Substitutions in a nanobody designed against a Bacteroides reticulotermitis protein

Target, a pyridoxamine 5'-phosphate oxidase-like domain-containing protein: MDSKKIFEKVMKESTQIALASLSTSDEVMKPNVRLMCFYYDFTTKKIYFCTFQNSPKMAEFEKNERVAFTTCPIEEHLAVRVEDAIIQRSSKSAMEVLEEISKKISMFDDIKSGDISNIIPYEISFDKIHLHAEHNYVVDLENS

Starting nanobody (VHH): EVQLVESGGGLVQAGGSLRLSCVASGISLSDGFMAWYRQPPGNERDWVATIGDGYISYADSVKGRFTVSRDNAKNTLYLQMNSLEPEDTATYYCWDFDVVIWGQGTLVTVSS

Modelled complex:
Amino acid sequence: MDSKKIFEKVMKESTQIALASLSTSDEVMKPNVRLMCFYYDFTTKKIYFCTFQNSPKMAEFEKNERVAFTTCPIEEHLAVRVEDAIIQRSSKSAMEVLEEISKKISMFDDIKSGDISNIIPYEISFDKIHLHAEHNYVVDLENS
Amino acid sequence: EVQLVESGGGLVQAGGSLRLSCVASGISLSDGFMAWYRQPPGNERDWVATIGDGYISYADSVKGRFTVSRDNAKNTLYLQMNSLEPEDTATYYCWDFDVVIWGQGTLVTVSS
């Protein structure tokens, strides 16, 4: 099976990532991880999600841009893992990001229908992925 | 293990009040969107209210009668329901947008 097609299938079908970030408290840097609903834009080649202004996870992202993630598996085993990625505030609007997520998780229609002024969009950029399938692949998205 | 458990449902007369609770375990409620939904008998699940940090929104049918809140120390989401009407009869569910998980539901019956 073509690894590019498997990657595209995972990014289209998976609804959540386990997103790892660094939490810094005084002198201590600690890893932290949580599930986030997301979508992947095949044109920009970035992951997008939203969070609340002033949430604890937002403070982590703003303080250290380096993140890692894995998609939640589909078909019991297909997943994408990224060890080295950059997170930043997105130039897309919160409405645009919420609309795309709602195509995968319809309950997000209820969020985008409300007051979204405190909802902040983020994007994650990455070049190299580890594809977990029947065989494991390392894919460099720059050489497509 | 991640769980959401609703409680506080029951039989109440029209005009009455109930307070529903949703206790979360294995997740922290302070980090994401939570919602209440309800499913009237024989109907689809309807959105009731959403809460996040600095964000609260209600369906038009419940505005002014229902109040969503949460207590992060108790990891509990609440729905205060006042001025109940027979059309509020439903099974009420809580929902977590980040984990994508439903609770088991609690039945509210409003008699005329």
């Amino acid at each position: 099976m073509d690894s590019k097609k498997i990657f595209e299938k995972v990014m289209k079908e998976s609804t959540q990532i386990a997103l790892a970030s660094l939490s810094t408290s005084d002198e201590v840097m600690k890893p932290n991880v949580r599930l986030m609903c997301f979508y992947y834009d095949f044109t920009t080649k970035k992951i997008y999600f939203c969070t609340f202004q002033n949430s604890p996870k937002m403070a982590e992202f703003e303080k250290n841009e380096r993140v890692a993630f894995t998609t939640c598996p589909i078909e019991e085993h297909l997943a994408v893992r990224v060890e080295d990625a950059i997170i930043q505030r997105s130039s897309k609007s919160a409405m645009e990001v919420l609309e795309e997520i709602s195509k995968k998780i319809s309950m997000f229609d209820d969020i985008k229908s409300g007051d979204i002024s405190n909802i902040i969009p983020y994007e994650i950029s990455f070049d190299k992925i580890h594809l977990h399938a029947e065989h494991n692949y390392v894919v460099d998205l720059e050489n497509s | 293990e991640v769980q959401l458990v609703e409680s506080g449902g029951g039989l109440v007369q029209a005009g009455g009040s109930l307070r529903l609770s949703c206790v979360a375990s294995g997740i922290s409620l302070s980090d994401g969107f939570m919602a209440w939904y309800r499913q009237p008998p024989g109907n689809e699940r309807d959105w009731v209210a959403t809460i996040g940090d600095g964000y609260i929104s209600y369906a038009d049918s419940v505005k002014g009668r229902f109040t969503v809140s949460r207590d992060n120390a108790k990891n509990t989401l609440y729905l205060q329901m006042n001025s109940l009407e027979p059309e509020d009869t439903a099974t009420y569910y809580c929902w977590d947008f980040d984990v994508v998980i439903w609770g088991q539901g609690t039945l509210v019956t409003v008699s005329s």

The site included a helical stretch of the target carrying Met107, Phe108, Asp110 and Ile111, the following loop at Gly114 and Asp115, and the strand residues Gln16, Phe52 and Ile119. Target Lys57 offered a positive charge from another helix. The nanobody met this surface with all three CDR loops and several aromatic framework residues. Numbering is sequential along each chain and follows no antibody scheme.

All structures and binding effects here were computed, and would need testing by experiment. Each variant was compared with the template, meaning the best design up to that point.

1. D98R, in CDR3, made the modelled interaction weaker. Binder Asp98 had formed a salt bridge with target Lys57 and a backbone hydrogen bond to target Gln16. Arginine kept the backbone bond but lost the salt bridge, and neighbouring binder Val99 lost its own bond to Gln16. Placing a positive charge near the lysine probably accounted for the decline.

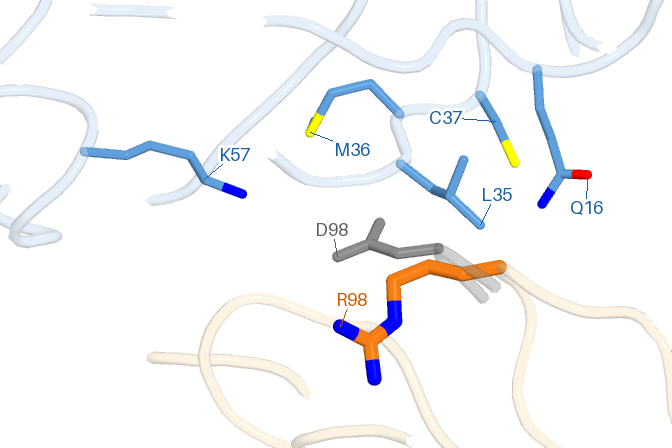
D98R is shown near target Gln16, Met36 and Lys57, with the old side chain gray, the new one orange and target residues blue. Only one of the repeated predictions is pictured each time, with dashes for its possible hydrogen bonds; the description keeps to bonds found in a majority of the models.

2. F33Y in CDR1 and Y55H in CDR2 together left the modelled interaction far weaker. In the template, binder Phe33 lay against target Phe52, Ile111 and Ile119. Binder Tyr55 rested on target Gly114, Asp115 and Ile119 and hydrogen-bonded to the Ile111 backbone. The variant could not be placed reliably on the target, and this pairing alone could not show which substitution was responsible.

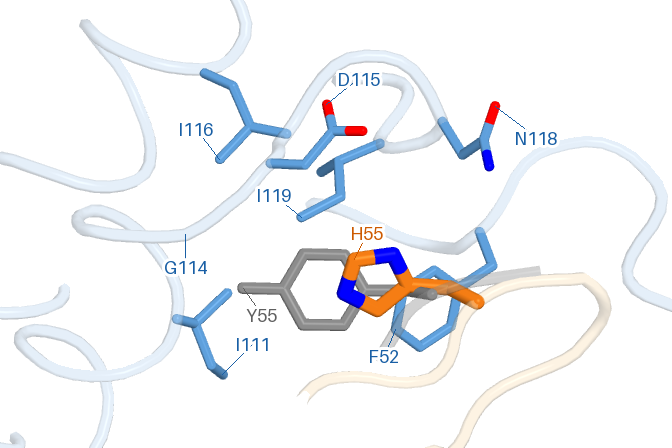
Y55H is shown with target Phe52, Ile111, Gly114, Asp115 and Ile119.

3. With Y55H alone, the modelled interaction again became far weaker. No dependable binding arrangement emerged, so this substitution was sufficient to disrupt the prediction. Histidine is aromatic but shorter and more polar than tyrosine, and probably could not cover the target loop while also reaching the backbone of target Ile111.

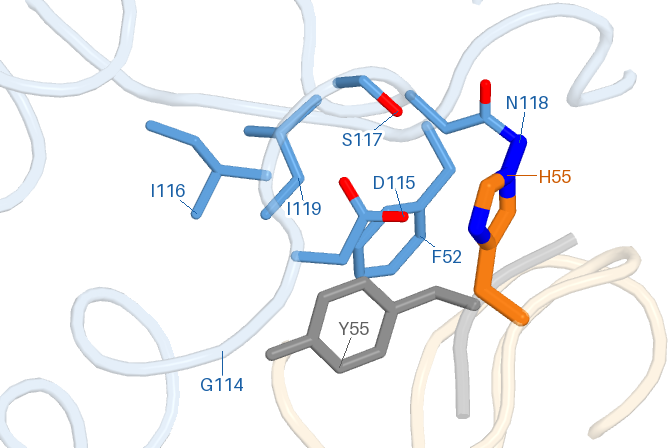
Y55H appears beside the target stretch from Gly114 to Ile119.

4. Combining G32E in CDR1 with Y55K weakened the modelled interaction greatly. Binder Gly32 had only grazed target Phe52, whereas Tyr55 had supplied both packing and a hydrogen bond. The variant's position was too uncertain to assign new contacts. A flexible, charged lysine seemed a poor replacement for a flat ring, although the added glutamate may also have contributed.

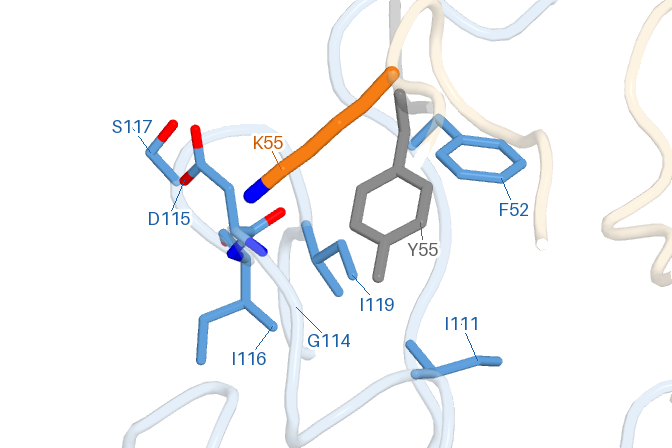
Y55K, overlaid on the template's pose, is shown with target Ile111, Gly114, Asp115 and Ile119.

5. F33Y by itself produced a much weaker modelled interaction. The substitution added only a hydroxyl to the ring that had contacted target Phe52, Ile111 and Ile119, yet the nanobody no longer had a well-defined placement. A polar group among these hydrophobic side chains may have had to shed water without finding a hydrogen-bond partner.

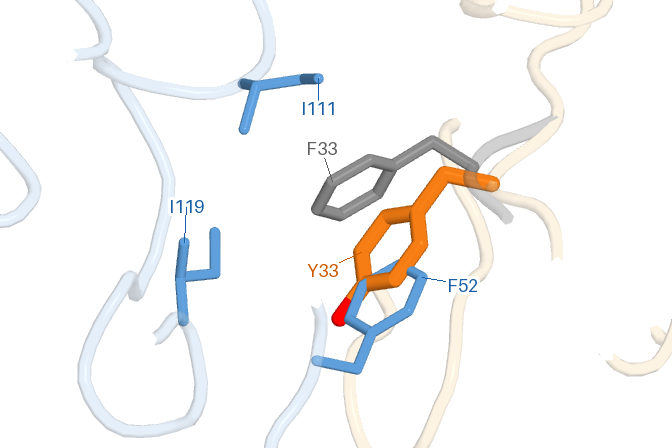
F33Y, superimposed on the template's pose, is shown with target Phe52, Ile111 and Ile119.

6. S57N, in CDR2, strengthened the modelled interaction, and this variant became the template. Binder Ser57 had made only marginal contact with target Gly114. Asparagine settled against that glycine and hydrogen-bonded to target Ser113, while binder Tyr55 gained a bond to the backbone of target Asp110. The longer amide side chain apparently reached polar groups at the helix end that serine could not.

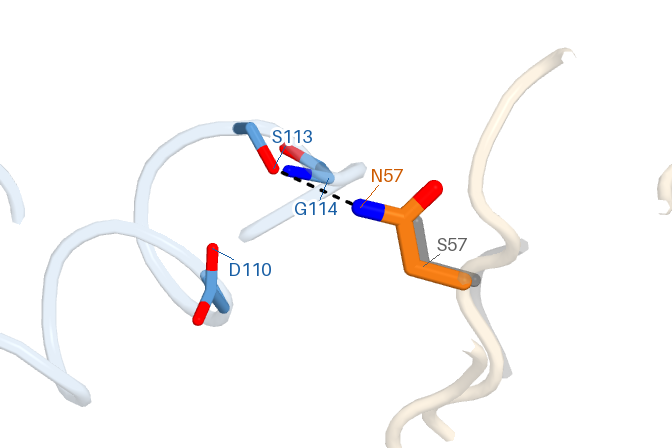
S57N is drawn with target Asp110, Ser113 and Gly114.

7. When F33H was paired with F97L in CDR3, the modelled interaction got far weaker. Binder Phe97 had lain against target Met107, Phe108 and Ile111, sharing the isoleucine with binder Phe33. No trustworthy geometry was obtained for the variant. Making one ring polar and replacing the other with a smaller aliphatic group plausibly eroded the hydrophobic centre of the interface, but the effects could not be separated.

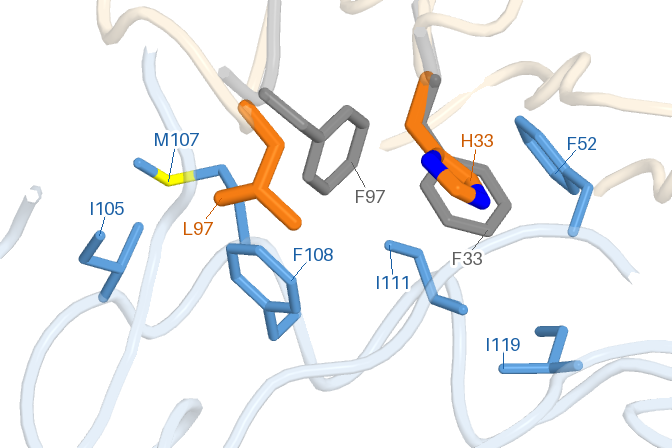
F33H and F97L, laid onto the template's pose, appear with target Phe52, Met107, Phe108, Ile111 and Ile119.

8. D53G, in CDR2, gave a stronger modelled interaction and was carried forward. Binder Asp53 had pressed against target Phe52, which glycine scarcely reached. Elsewhere, binder Asp31 gained a hydrogen bond to the backbone of target Lys57, and binder Phe33 added contact with target Thr51. Removing a carboxylate from beside an aromatic ring may have eased an unfavorable contact and let CDR1 settle closer.

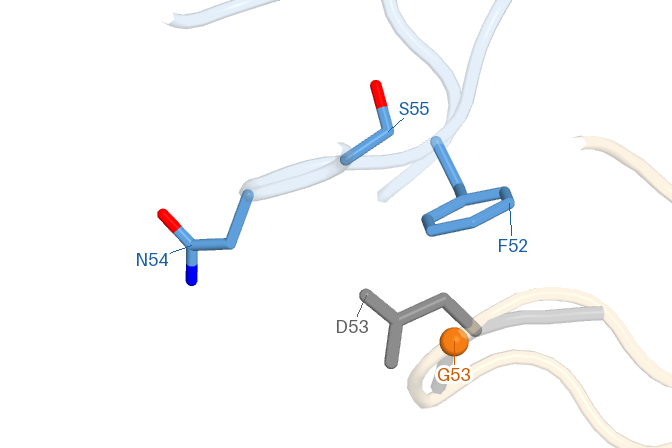
D53G is shown next to target Phe52, Asn54 and Ser55.

9. S30D in CDR1 and F97Y together made the modelled interaction stronger, and both entered the template. Binder Tyr97 preserved the ring's contacts with target Met107, Phe108 and Ile111 and added a hydrogen bond to target Asp110. Binder Asp30 brushed target Phe52 and Pro56, where serine had made no consistent contact. Binder Asn57 and Asp98 also gained bonds to the backbones of target Asp110 and Cys37, respectively. The tyrosine hydroxyl offered a plausible explanation, though neither substitution was tested alone.

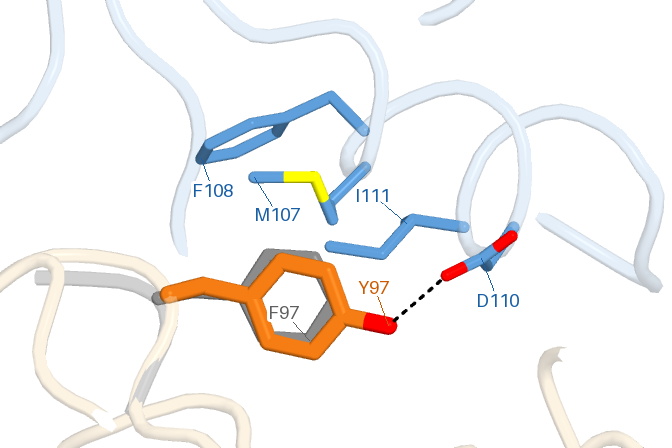
F97Y is shown with target Met107, Phe108, Asp110 and Ile111.

10. F33Y, repeated on the updated template, weakened the modelled interaction. This time its contacts could be read: binder Tyr33 met target Thr51, Phe52, Ile111 and Ile119, just as phenylalanine had. Its hydroxyl gained no hydrogen bond to the target, and binder Tyr97 lost its bond to target Asp110. This again suggested that the patch preferred a purely nonpolar ring.

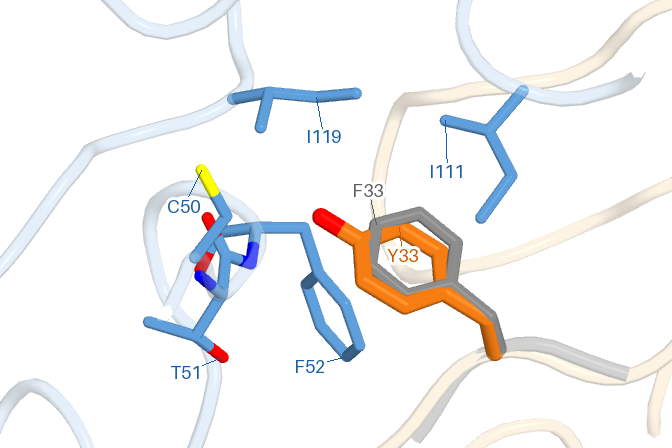
F33Y appears among target Thr51, Phe52, Ile111 and Ile119.

11. With G32T and the CDR3 substitution V100L, the modelled interaction grew stronger, and both were kept. Binder Val100 had contacted target Gln16; leucine also reached target Cys37 and Ile105, and binder Val99 gained packing against target Leu35. Binder Thr32, like the glycine before it, hardly touched target Phe52. The contacts pointed to better hydrophobic filling by leucine, without excluding an effect of threonine on loop shape.

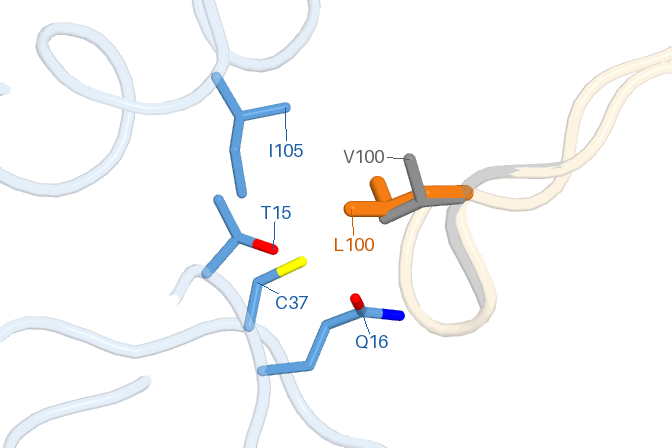
V100L is drawn with target Thr15, Gln16, Cys37 and Ile105.

12. N57H left the modelled interaction essentially unchanged, so the template kept asparagine. Histidine retained the hydrogen bond to target Ser113 and the contact with target Gly114. It gave up the bond to the backbone of target Asp110 but bonded to the backbones of Ser113 and Gly114. The exchange appeared roughly even, suggesting that either polar side chain suited this helix end.

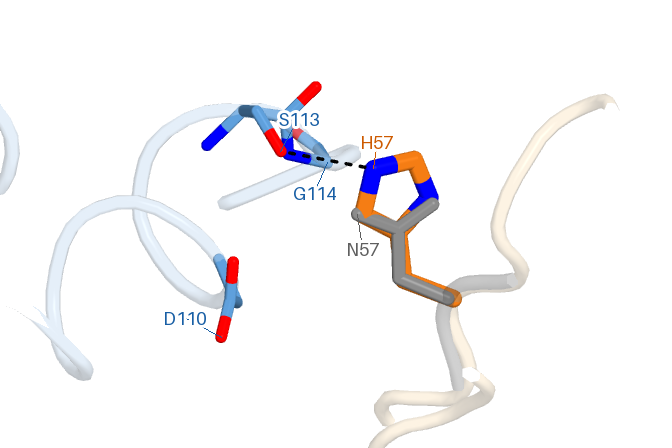
N57H is shown beside target Asp110, Ser113 and Gly114.

13. Y55N resulted in a weaker modelled interaction. Binder Tyr55 had bonded to the backbones of target Asp110 and Ile111 and covered target Ile111, Gly114, Asp115 and Ile119. Asparagine instead bonded to target Asn118 and the Asp115 backbone. Binder Asn57 also switched to that backbone, leaving target Asp110 and Ser113, and binder Tyr97 lost its bond to Asp110. The new polar contacts apparently could not replace the ring and the network around it.

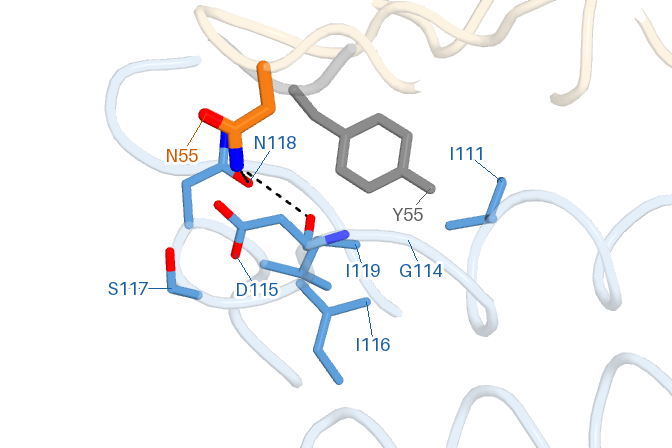
Y55N appears with target Ile111, Gly114, Asp115, Asn118 and Ile119.

14. After N57Y and L100F were introduced together, the modelled interaction was far weaker. Binder Tyr57 still lay against target Gly114 but made none of asparagine's hydrogen bonds. Binder Phe100 kept leucine's contacts and added target Thr15, while binder Val99 lost its backbone bond to target Gln16. Lost polar contacts in CDR2, crowding in CDR3, or both could have been responsible.

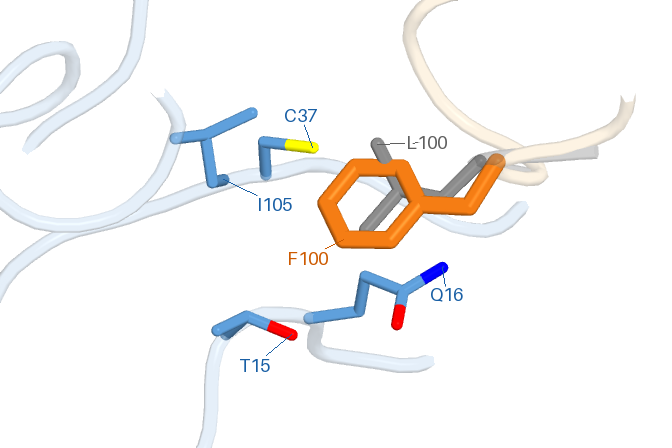
L100F is shown with target Thr15, Gln16, Cys37 and Ile105.

15. G53D with Y97V sharply weakened the modelled interaction. Binder Val97 reached only target Phe108, losing tyrosine's packing against target Met107 and Ile111 and its bond to target Asp110. Binder Asp53 returned to target Phe52, reversing an earlier favorable substitution. Both changes probably cost something, and renewed contacts from binder Gly54 to target Asn118 and from binder Trp102 to target Met107 did not compensate.

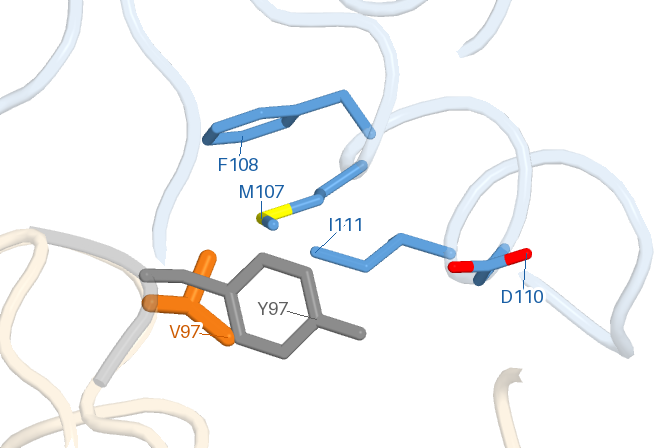
Y97V is drawn beside target Met107, Phe108, Asp110 and Ile111.

16. Y55D made the modelled interaction weaker. Aspartate touched and hydrogen-bonded to target Asn118, abandoning tyrosine's contacts along the helix end and loop. As with Y55N, binder Asn57 moved to the backbone of target Asp115, and binder Tyr97 lost its bond to target Asp110. The similar response to neutral and charged replacements suggested that losing the ring's reach mattered more than charge.

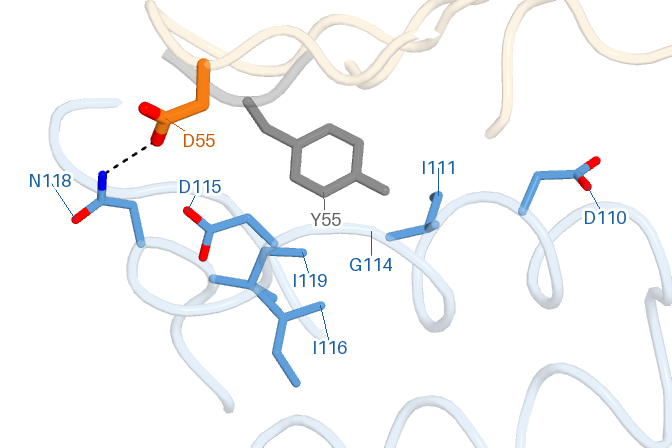
Y55D is shown with target Asp110, Ile111, Asp115, Asn118 and Ile119.

17. T32N and G53K jointly gave a weaker modelled interaction. Binder Asn32 remained at the fringe of target Phe52. Binder Lys53 packed against target Phe52 and Asn54 and bonded to the latter's backbone. However, binder Asp31 lost its packing against target Lys57 and its bond to that residue's backbone, and binder Phe33 lost target Thr51. This reversed the gains seen with D53G, suggesting that a side chain there held CDR1 away, although T32N may have contributed.

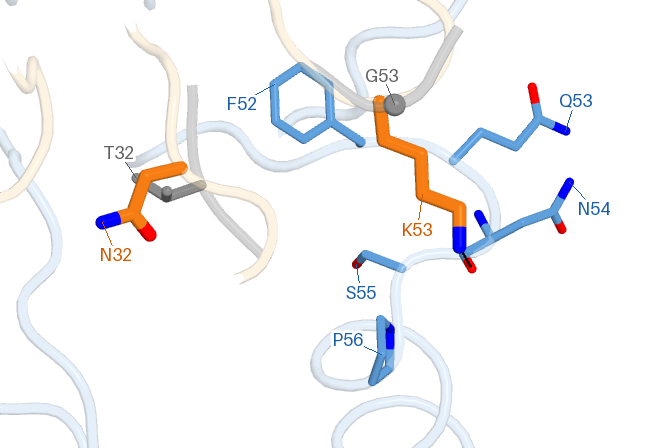
G53K and T32N appear with the target segment from Phe52 to Pro56.

18. With D31F in CDR1 and V99L in CDR3, the modelled interaction became weaker. Binder Phe31 kept the contact with target Pro56 and the bond from its own backbone to target Lys57, but lost aspartate's salt bridge and side-chain hydrogen bond to that lysine. Binder Leu99 still touched target Leu35 but lacked valine's backbone bond to target Gln16. Each position lost polar contacts, so either could have explained the decline.

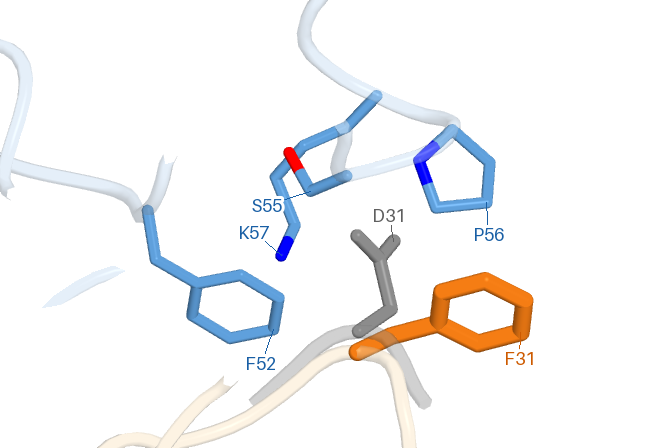
D31F is shown near target Phe52, Ser55, Pro56 and Lys57.

The best design overall was variant 11, carrying S30D, G32T, D53G, S57N, F97Y and V100L: EVQLVESGGGLVQAGGSLRLSCVASGISLDDTFMAWYRQPPGNERDWVATIGGGYINYADSVKGRFTVSRDNAKNTLYLQMNSLEPEDTATYYCWDYDVLIWGQGTLVTVSS

Its modelled interaction was far stronger than that of the starting nanobody, and its interface was predicted with confidence.

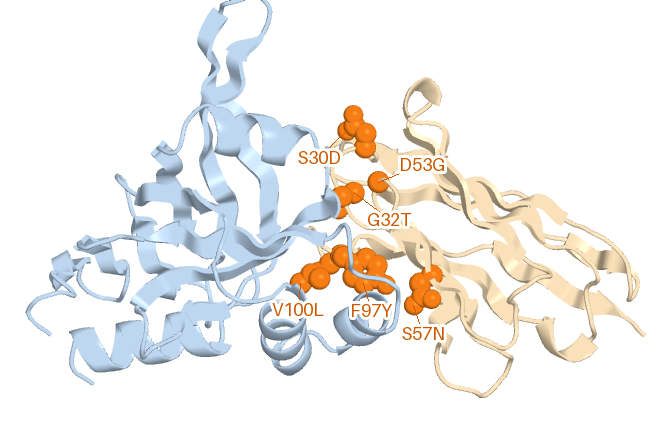
The whole final complex is shown with the target pale blue, the binder pale orange and side chains that differ from the start as orange spheres.

The predictions favored an aromatic centre on the binder, with each ring matched to its surroundings. Position 33 suited nonpolar phenylalanine against target Phe52, Ile111 and Ile119. Position 55 suited tyrosine, which covered the target loop and bonded to the helix backbone. Position 97 suited a ring against target Met107, Phe108 and Ile111, with tyrosine also reaching target Asp110. Binder Tyr37, Trp47 and Trp95 contacted the same helix but were never varied.

Around that centre, the predictions favored glycine at binder position 53, asparagine or histidine at 57, and leucine at 100, the last supported only by paired substitutions. They also favored keeping binder Asp31, which formed the salt bridge to target Lys57 in the final design, and binder Asp98 and Val99, whose backbones bonded to target Gln16. The changes they argued against were added polarity at binder position 33, replacement of Tyr55, and arginine at 98, along with charged side chains at 53. Less certainly, they disfavored aliphatic residues at 97 and large aromatic rings at 31, 57 and 100.